# Fitting a minibinder to a phage tail assembly chaperone

The surface this binder covers is mostly greasy. A helical patch of phenylalanine, tryptophan, leucine and valine runs through a short loop onto a set of strands, where a glutamate and an arginine add some charge. It belongs to a tail assembly chaperone from an unclassified Caudoviricetes phage, and the sequence may represent just one domain.

Target: MSGAMGRYVAKRVRDLRIVRQCRVHLKREPLEVWIPLFDAWLELWDVYRAVVSFETFTGQTVEHEIPLGPFAGGGLVSRFLVNWNLRAWARELAAERAAERKKKKVYGAWDYQADDL

Starting binder: SRRERLERLLEKYQTRGEAFREWSDRLMNGNPDISPDARRKLLELRAIYDQIIEILREEIAAQ

Computed backbone of the complex, before any changes:
Amino acid sequence: MSGAMGRYVAKRVRDLRIVRQCRVHLKREPLEVWIPLFDAWLELWDVYRAVVSFETFTGQTVEHEIPLGPFAGGGLVSRFLVNWNLRAWARELAAERAAERKKKKVYGAWDYQADDL
Amino acid sequence: SRRERLERLLEKYQTRGEAFREWSDRLMNGNPDISPDARRKLLELRAIYDQIIEILREEIAAQ
Repeated sequence: MSGAMGRYVAKRVRDLRIVRQCRVHLKREPLEVWIPLFDAWLELWDVYRAVVSFETFTGQTVEHEIPLGPFAGGGLVSRFLVNWNLRAWARELAAERAAERKKKKVYGAWDYQADDL
Repeated sequence: SRRERLERLLEKYQTRGEAFREWSDRLMNGNPDISPDARRKLLELRAIYDQIIEILREEIAAQ
């Protein structure tokens, strides 16, 4: 399941300095709809998520999911979706860092929050 | 040109997104007991089409 797409996602995570090390895998989820008339499941297609997993300095495993729909083949659309999601995630991490600095200023407390990459 | 290729992609995904939205509306309205998981996946795919369209508009504007 890991392959060219997984390597691409891991590279972008590193390039955006989100975390230093991570593992990436594709999670396949079938889209199925119950049809009451036939008492049966209609199987439409698969949707995918790229799952970025890493460990915090406290040893907890954290997962970040990137919804890709059927676009998991590594083409242009797949890469656009990955880059859009990861840039948003990087911005969220930067905002969390800024908020933590404000808390330190108010009380002078030393902040042991994990370093961002 | 790259701009022209991106514009063709934008038209393609606008059309596909509209068709998918109409199709998924009919599916969900016709099957009100659809599982929450199936509904979630359909709504996520709508959001993905919207994301693709927005990304393409930004790429074209940058040309």

The binder has 63 residues, with two helices joined by a loop, and its second helix makes most of the contacts. Each design mutates the best one so far, the incumbent, and is compared with it. Every structure and binding effect here comes from computation, with nothing measured.

## p.Arg2Tyr and p.Asp33Asn

Together, p.Arg2Tyr and p.Asp33Asn are predicted to benefit binding. Arg2, in the binder's first helix, has no stable contact, whereas tyrosine grazes the target's Leu76 and Phe80. Binder loop position 33 holds no lasting contact either way. An aromatic ring may suit that oily edge, but the credit can't be divided. Both mutations enter the incumbent.

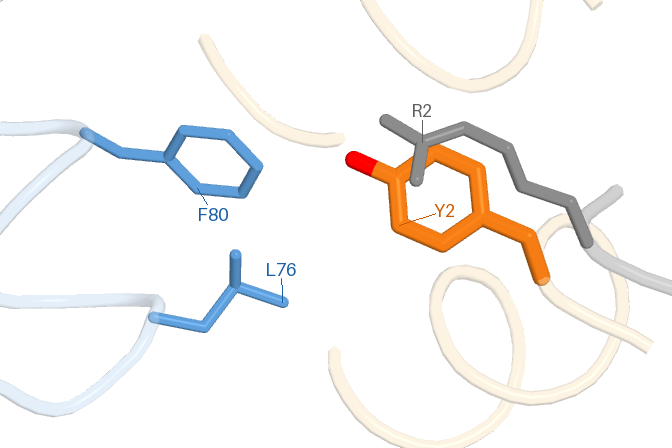
p.Arg2Tyr beside target Leu76 and Phe80, with the old side chain gray, the new one orange and target residues blue. Dashes in these pictures mark polar contacts in a single prediction; the discussion ignores those that don't recur across predictions.

## p.Ile55Lys

For the p.Ile55Lys variant, binding probably deteriorates sharply. Ile55, in the binder's second helix, nestles against target Phe80, Leu81 and Trp84; with lysine, no reliable complex emerges. Burying a charge among those hydrophobic groups is likely too costly. Isoleucine stays.

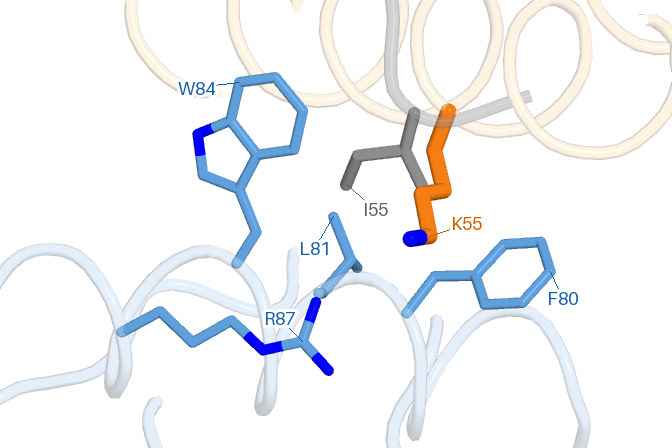
p.Ile55Lys with target Phe80, Leu81, Trp84 and Arg87.

## p.Phe20Leu, p.Tyr49Trp and p.Leu56Tyr

In this binder, combining p.Phe20Leu, p.Tyr49Trp and p.Leu56Tyr greatly reduces predicted binding. The original residues rest on target Trp45, Phe71 and Phe80, respectively, while the variant has no trustworthy bound arrangement. Shrinking one side chain in the first helix and enlarging two in the second may spoil the fit, though the culprit is unknown. All three are dropped.

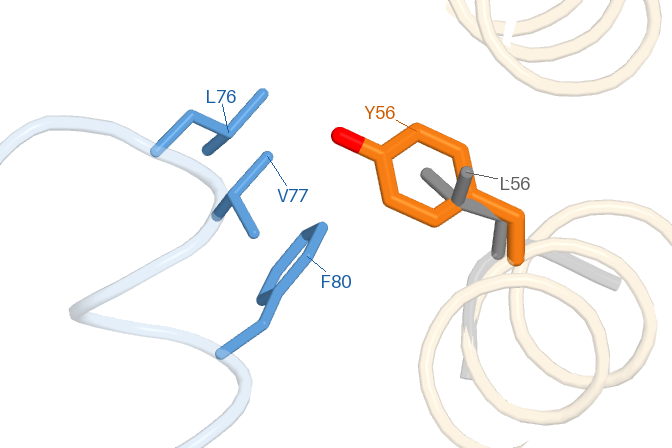
p.Leu56Tyr with target Leu76, Val77 and Phe80.

## p.Ile52Val

One would expect the p.Ile52Val variant to bind more tightly than the incumbent. Valine, one carbon smaller, keeps this second-helix position against target Phe71, Val77 and Leu81. Elsewhere, binder Lys41 loses touch with target Val47, and binder Glu54 with target Trp84. The contacts don't explain the gain, although a smaller residue might sit more comfortably here. Val52 carries forward.

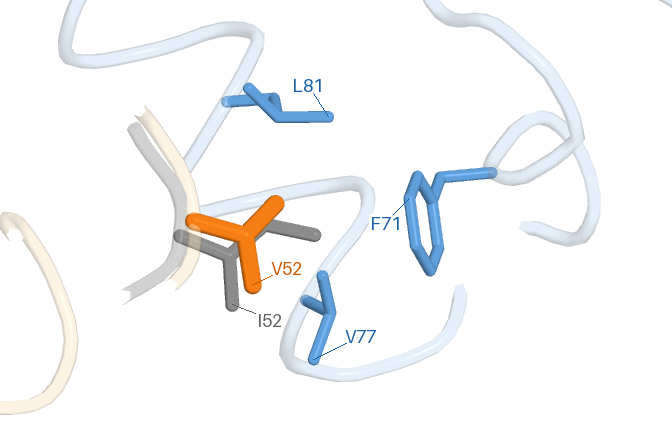
p.Ile52Val among target Phe71, Val77 and Leu81.

## p.Glu44Asp

Introduced into the incumbent, p.Glu44Asp produces a loss in predicted binding. Both acids form a salt bridge from the second helix to target Arg49, so no missing contact accounts for it. Perhaps the shorter aspartate reaches its partner with poorer geometry. Glu44 remains.

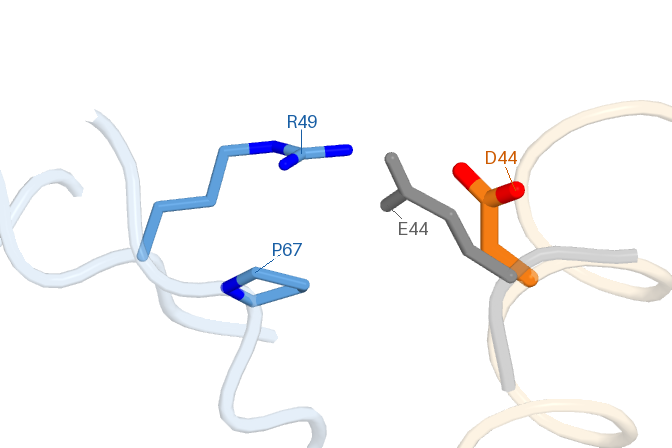
p.Glu44Asp near target Arg49 and Pro67.

## p.Gln51Leu

If I had to sum up the prediction for p.Gln51Leu in a word, it'd be "better". Both side chains lie against target Leu81 and Trp84, but leucine replaces a polar amide with hydrocarbon, presumably a closer match for these neighbors. The gain comes despite binder Glu44 now sitting near the like-charged target Glu29. Leu51 joins the incumbent.

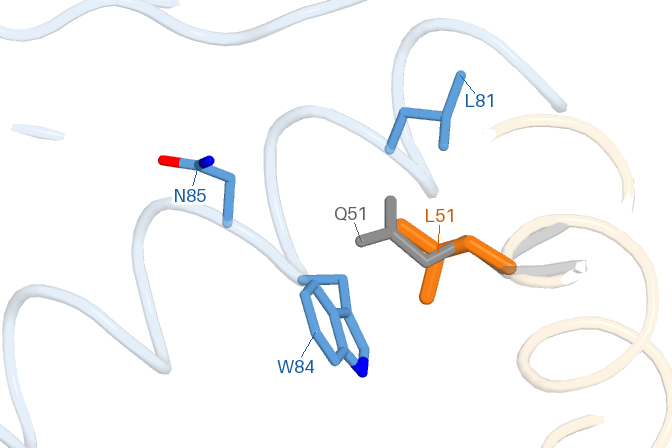
p.Gln51Leu with target Leu81, Trp84 and Asn85.

## p.Leu45Met

The computed effect of p.Leu45Met on binding is beneficial. Leucine at this second-helix position touches target Trp45 and Pro70. Methionine keeps both and adds Val47 and Gly69, suggesting that its longer, flexible chain better fills the space between the target's strands and loop.

Binder Tyr13 and Tyr49 also pick up target Val77 and Phe71, respectively, and the close approach of like charges disappears. Met45 is kept.

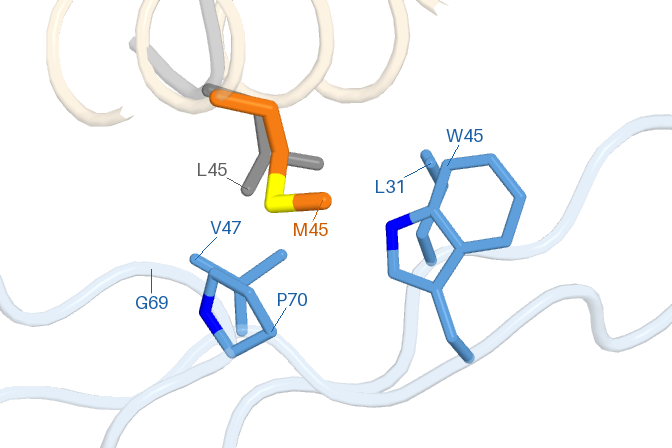
p.Leu45Met amid target Leu31, Trp45, Val47, Gly69 and Pro70.

## p.Ile34Leu, p.Val52Ile and p.Leu56Val

With p.Ile34Leu, p.Val52Ile and p.Leu56Val, binding probably deteriorates a great deal. In the binder's loop, Leu34 meets target Val33 more fully than isoleucine does. Positions 52 and 56 keep their partners, while binder Ile48 loses target Gly69.

Such modest shifts hardly explain so large a drop. Restoring Ile52 undoes an earlier gain and may contribute, but the other two mutations could matter as well. The incumbent stands.

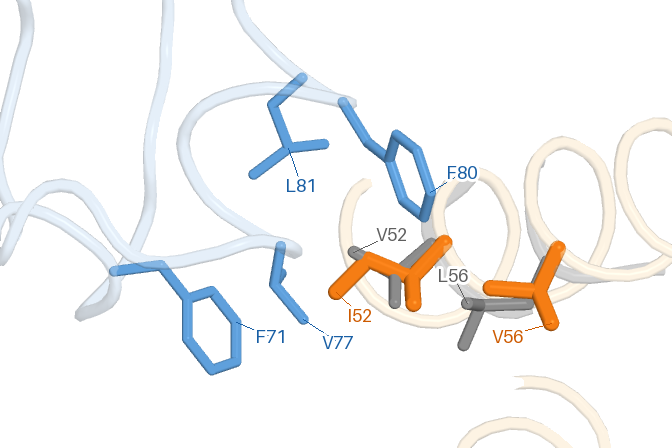
p.Val52Ile and p.Leu56Val with target Phe71, Val77, Phe80 and Leu81.

## p.Val52Glu and p.Ile55Thr

In this binder, p.Val52Glu with p.Ile55Thr severely reduces modelled binding. Val52 and Ile55 together cover target Phe71, Val77, Phe80, Leu81 and Trp84, and the variant finds no convincing placement. A carboxylate and a hydroxyl would both give up water to face this patch, probably with little in return. Neither is adopted.

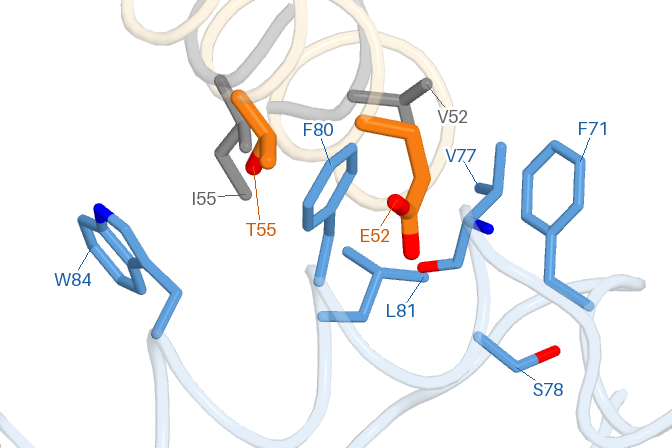
p.Val52Glu and p.Ile55Thr, overlaid on the earlier design's pose, with target Phe71, Val77, Phe80, Leu81 and Trp84.

## p.Ile48Ser

The p.Ile48Ser variant would be expected to bind more weakly than the incumbent. From the middle of the second helix, Ile48 spans target Pro67, Leu68, Gly69, Phe71 and Leu81. Serine still touches Phe71 and forms a hydrogen bond to the Gly69 backbone, but loses the rest. That bond apparently can't repay the lost hydrophobic burial, so Ile48 stays.

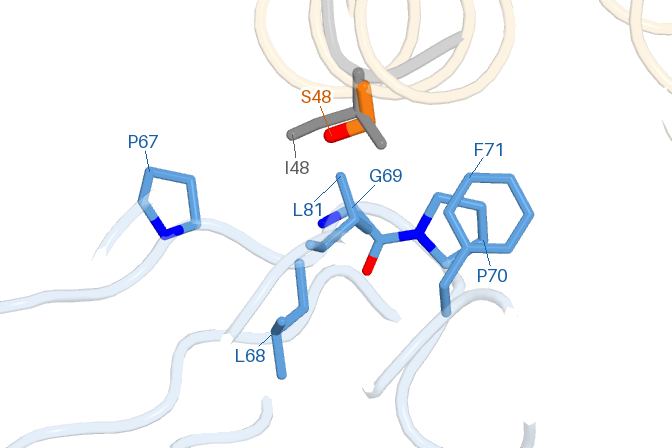
p.Ile48Ser with target Pro67, Leu68, Gly69, Pro70, Phe71 and Leu81.

## p.Asn31Phe, p.Pro32Ala and p.Leu42Met

Added to the incumbent, p.Asn31Phe, p.Pro32Ala and p.Leu42Met produce a predicted gain in binding. In the binder's loop, Asn31 brushes target Trp34, whereas phenylalanine finds no steady partner. Ala32 skims target Val33, Trp34 and Ile35, where proline has no lasting contact. In the second helix, Met42 leans on target Leu31 just as leucine does.

Removing proline might let the loop settle differently, but these faint contacts give no clear explanation. All three carry forward as a group.

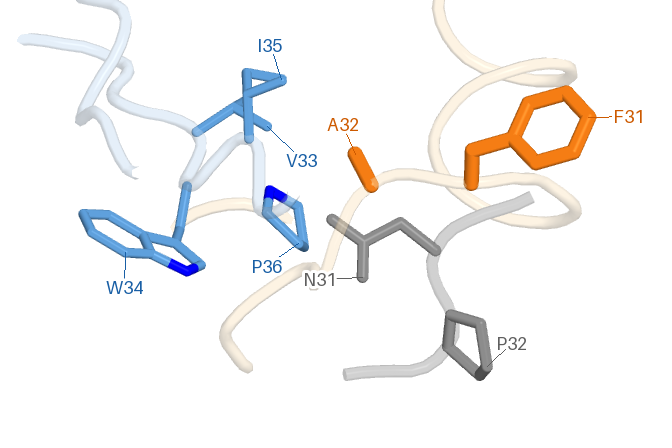
p.Asn31Phe and p.Pro32Ala, with the old binder overlaid on the new pose, beside target Val33, Trp34, Ile35 and Pro36.

## p.Asn33Asp and p.Glu44Ile

Summed up briefly, the prediction for p.Asn33Asp plus p.Glu44Ile is "much worse". In the incumbent, Asn33 lightly touches target Trp34 and Pro36, while Glu44 pairs with target Arg49 and rests against Pro67. The variant yields no dependable complex. Isoleucine can't form that salt bridge, making it a suspect, though this design alone can't separate the mutations. Both are discarded.

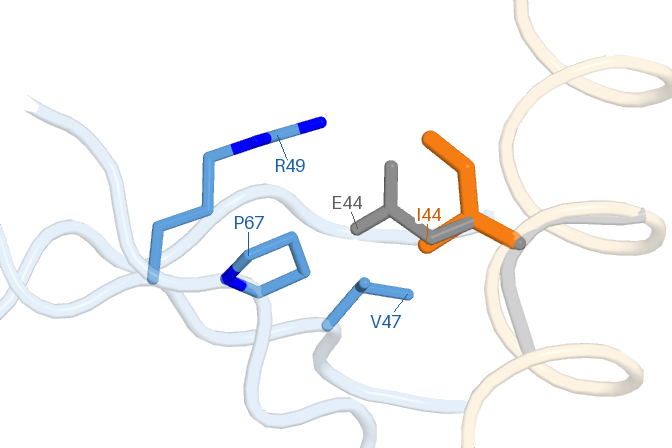
p.Glu44Ile, overlaid on the earlier design's pose, with target Val47, Arg49 and Pro67.

## p.Lys41Glu and p.Tyr49Leu

For binding, p.Lys41Glu with p.Tyr49Leu is predicted to be very harmful. Binder Lys41 hydrogen-bonds to the backbone of target Pro30 and lies along Pro30, Leu31 and Val47. Glutamate keeps only Leu31 of these, gaining a salt bridge to target Arg49 but also approaching the negative Glu29. Binder Leu49 still meets target Phe71.

Binder Arg40 also loses its salt bridge to target Glu29, and binder Tyr13 and Glu44 lose target Val77 and Pro67, respectively. Charge reversal may unsettle this polar corner, but losing the tyrosine ring could hurt too. The incumbent holds.

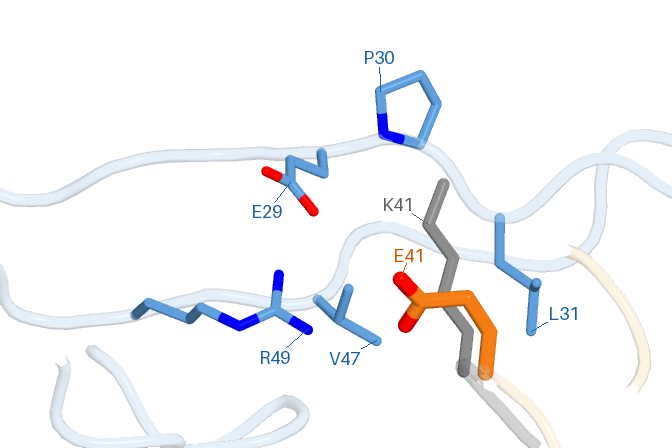
p.Lys41Glu among target Glu29, Pro30, Leu31, Val47 and Arg49.

## p.Asn33Asp

For the p.Asn33Asp variant, binding probably persists about unchanged. The binder's loop gives up its glancing contacts with target Trp34 and Pro36, which evidently contribute little. This points to p.Glu44Ile as the main cause of the earlier pair's collapse. With nothing gained, Asn33 stays.

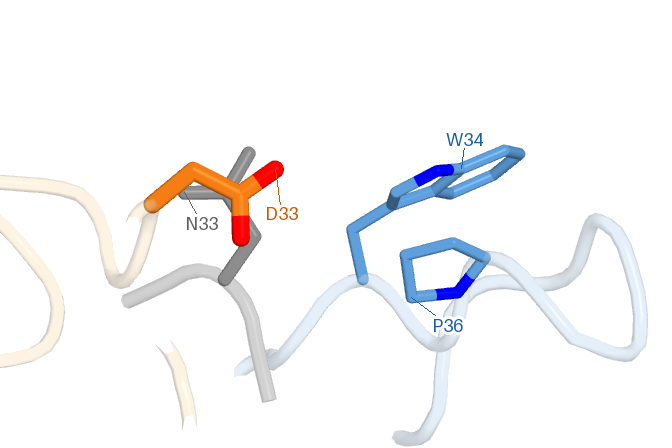
p.Asn33Asp near target Trp34 and Pro36.

## p.Tyr13His, p.Tyr49Arg and p.Glu59Asp

In this binder, p.Tyr13His, p.Tyr49Arg and p.Glu59Asp together cut predicted binding steeply. In the first helix, His13 keeps target Phe71 but loses Val77. Binder Arg49 only skirts target Pro70 and Phe71, where tyrosine sits firmly on Phe71, and Asp59 scarcely reaches target Phe80, which glutamate lies against.

Binder Glu44 and Met45 also let go of target Pro67 and Gly69, respectively. Thinner cover over the hydrophobic surface is a plausible cause, with no single mutation to blame. None is kept.

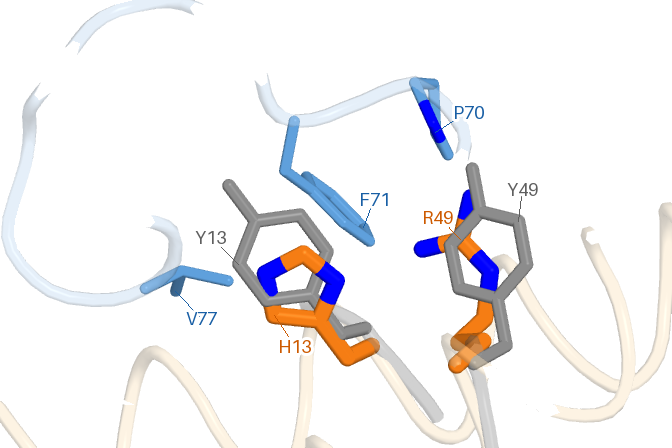
p.Tyr13His and p.Tyr49Arg with target Pro70, Phe71 and Val77.

## p.Tyr2Glu and p.Ile55Tyr

One would expect the variant with p.Tyr2Glu and p.Ile55Tyr to bind more weakly than the incumbent. Glu2 gives up tyrosine's light touch on target Leu76 and Phe80. Tyr55 keeps target Phe80 and reaches Leu76, but abandons Leu81 and Trp84, perhaps because its ring is too bulky for isoleucine's niche.

Binder Phe20 gains target Leu31, while binder Leu6, Tyr13 and Ile34 lose target Phe80, Val77 and Val33, respectively. Either mutation could be responsible, and both are dropped.

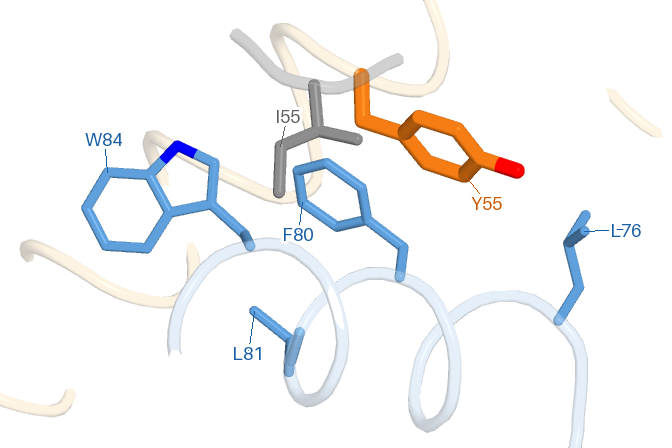
p.Ile55Tyr with target Leu76, Phe80, Leu81 and Trp84.

## What this target wants

The best design overall carries p.Arg2Tyr, p.Asn31Phe, p.Pro32Ala, p.Asp33Asn, p.Leu42Met, p.Leu45Met, p.Gln51Leu and p.Ile52Val. Its interface is modelled with confidence, and its predicted binding is far better than the starting binder's.

Final binder: SYRERLERLLEKYQTRGEAFREWSDRLMNGFANISPDARRKMLEMRAIYDLVIEILREEIAAQ

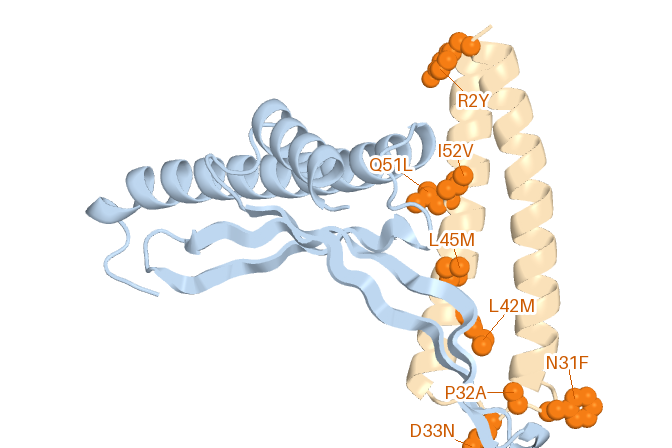
The final complex, with the target pale blue, the binder pale orange and side chains that differ from the start as orange spheres.

The predictions favor a well-fitted aliphatic stripe along the binder's second helix. Met45 bridges the target's strands and loop, Ile48 covers the stretch from target Pro67 to Phe71, and Leu51, Val52 and Ile55 meet the helical patch around target Leu81. Size seems to matter, with methionine preferred to leucine at 45 and valine to isoleucine at 52.

Around that stripe, the best design retains Tyr13 and Tyr49 against target Phe71, Phe20 and Trp23 against target Trp45, and Leu56 against target Phe80. Evidence for these is weaker, since none is mutated alone.

At the charged edge, the predictions favor glutamate at binder position 44 facing target Arg49 and, less certainly, lysine at 41 reaching the target's backbone. Binder position 33 accepts asparagine or aspartate. They argue against shortening or removing the acid at 44 and against small polar or charged residues in the hydrophobic stripe, even when, as with serine at 48, the swap adds a hydrogen bond.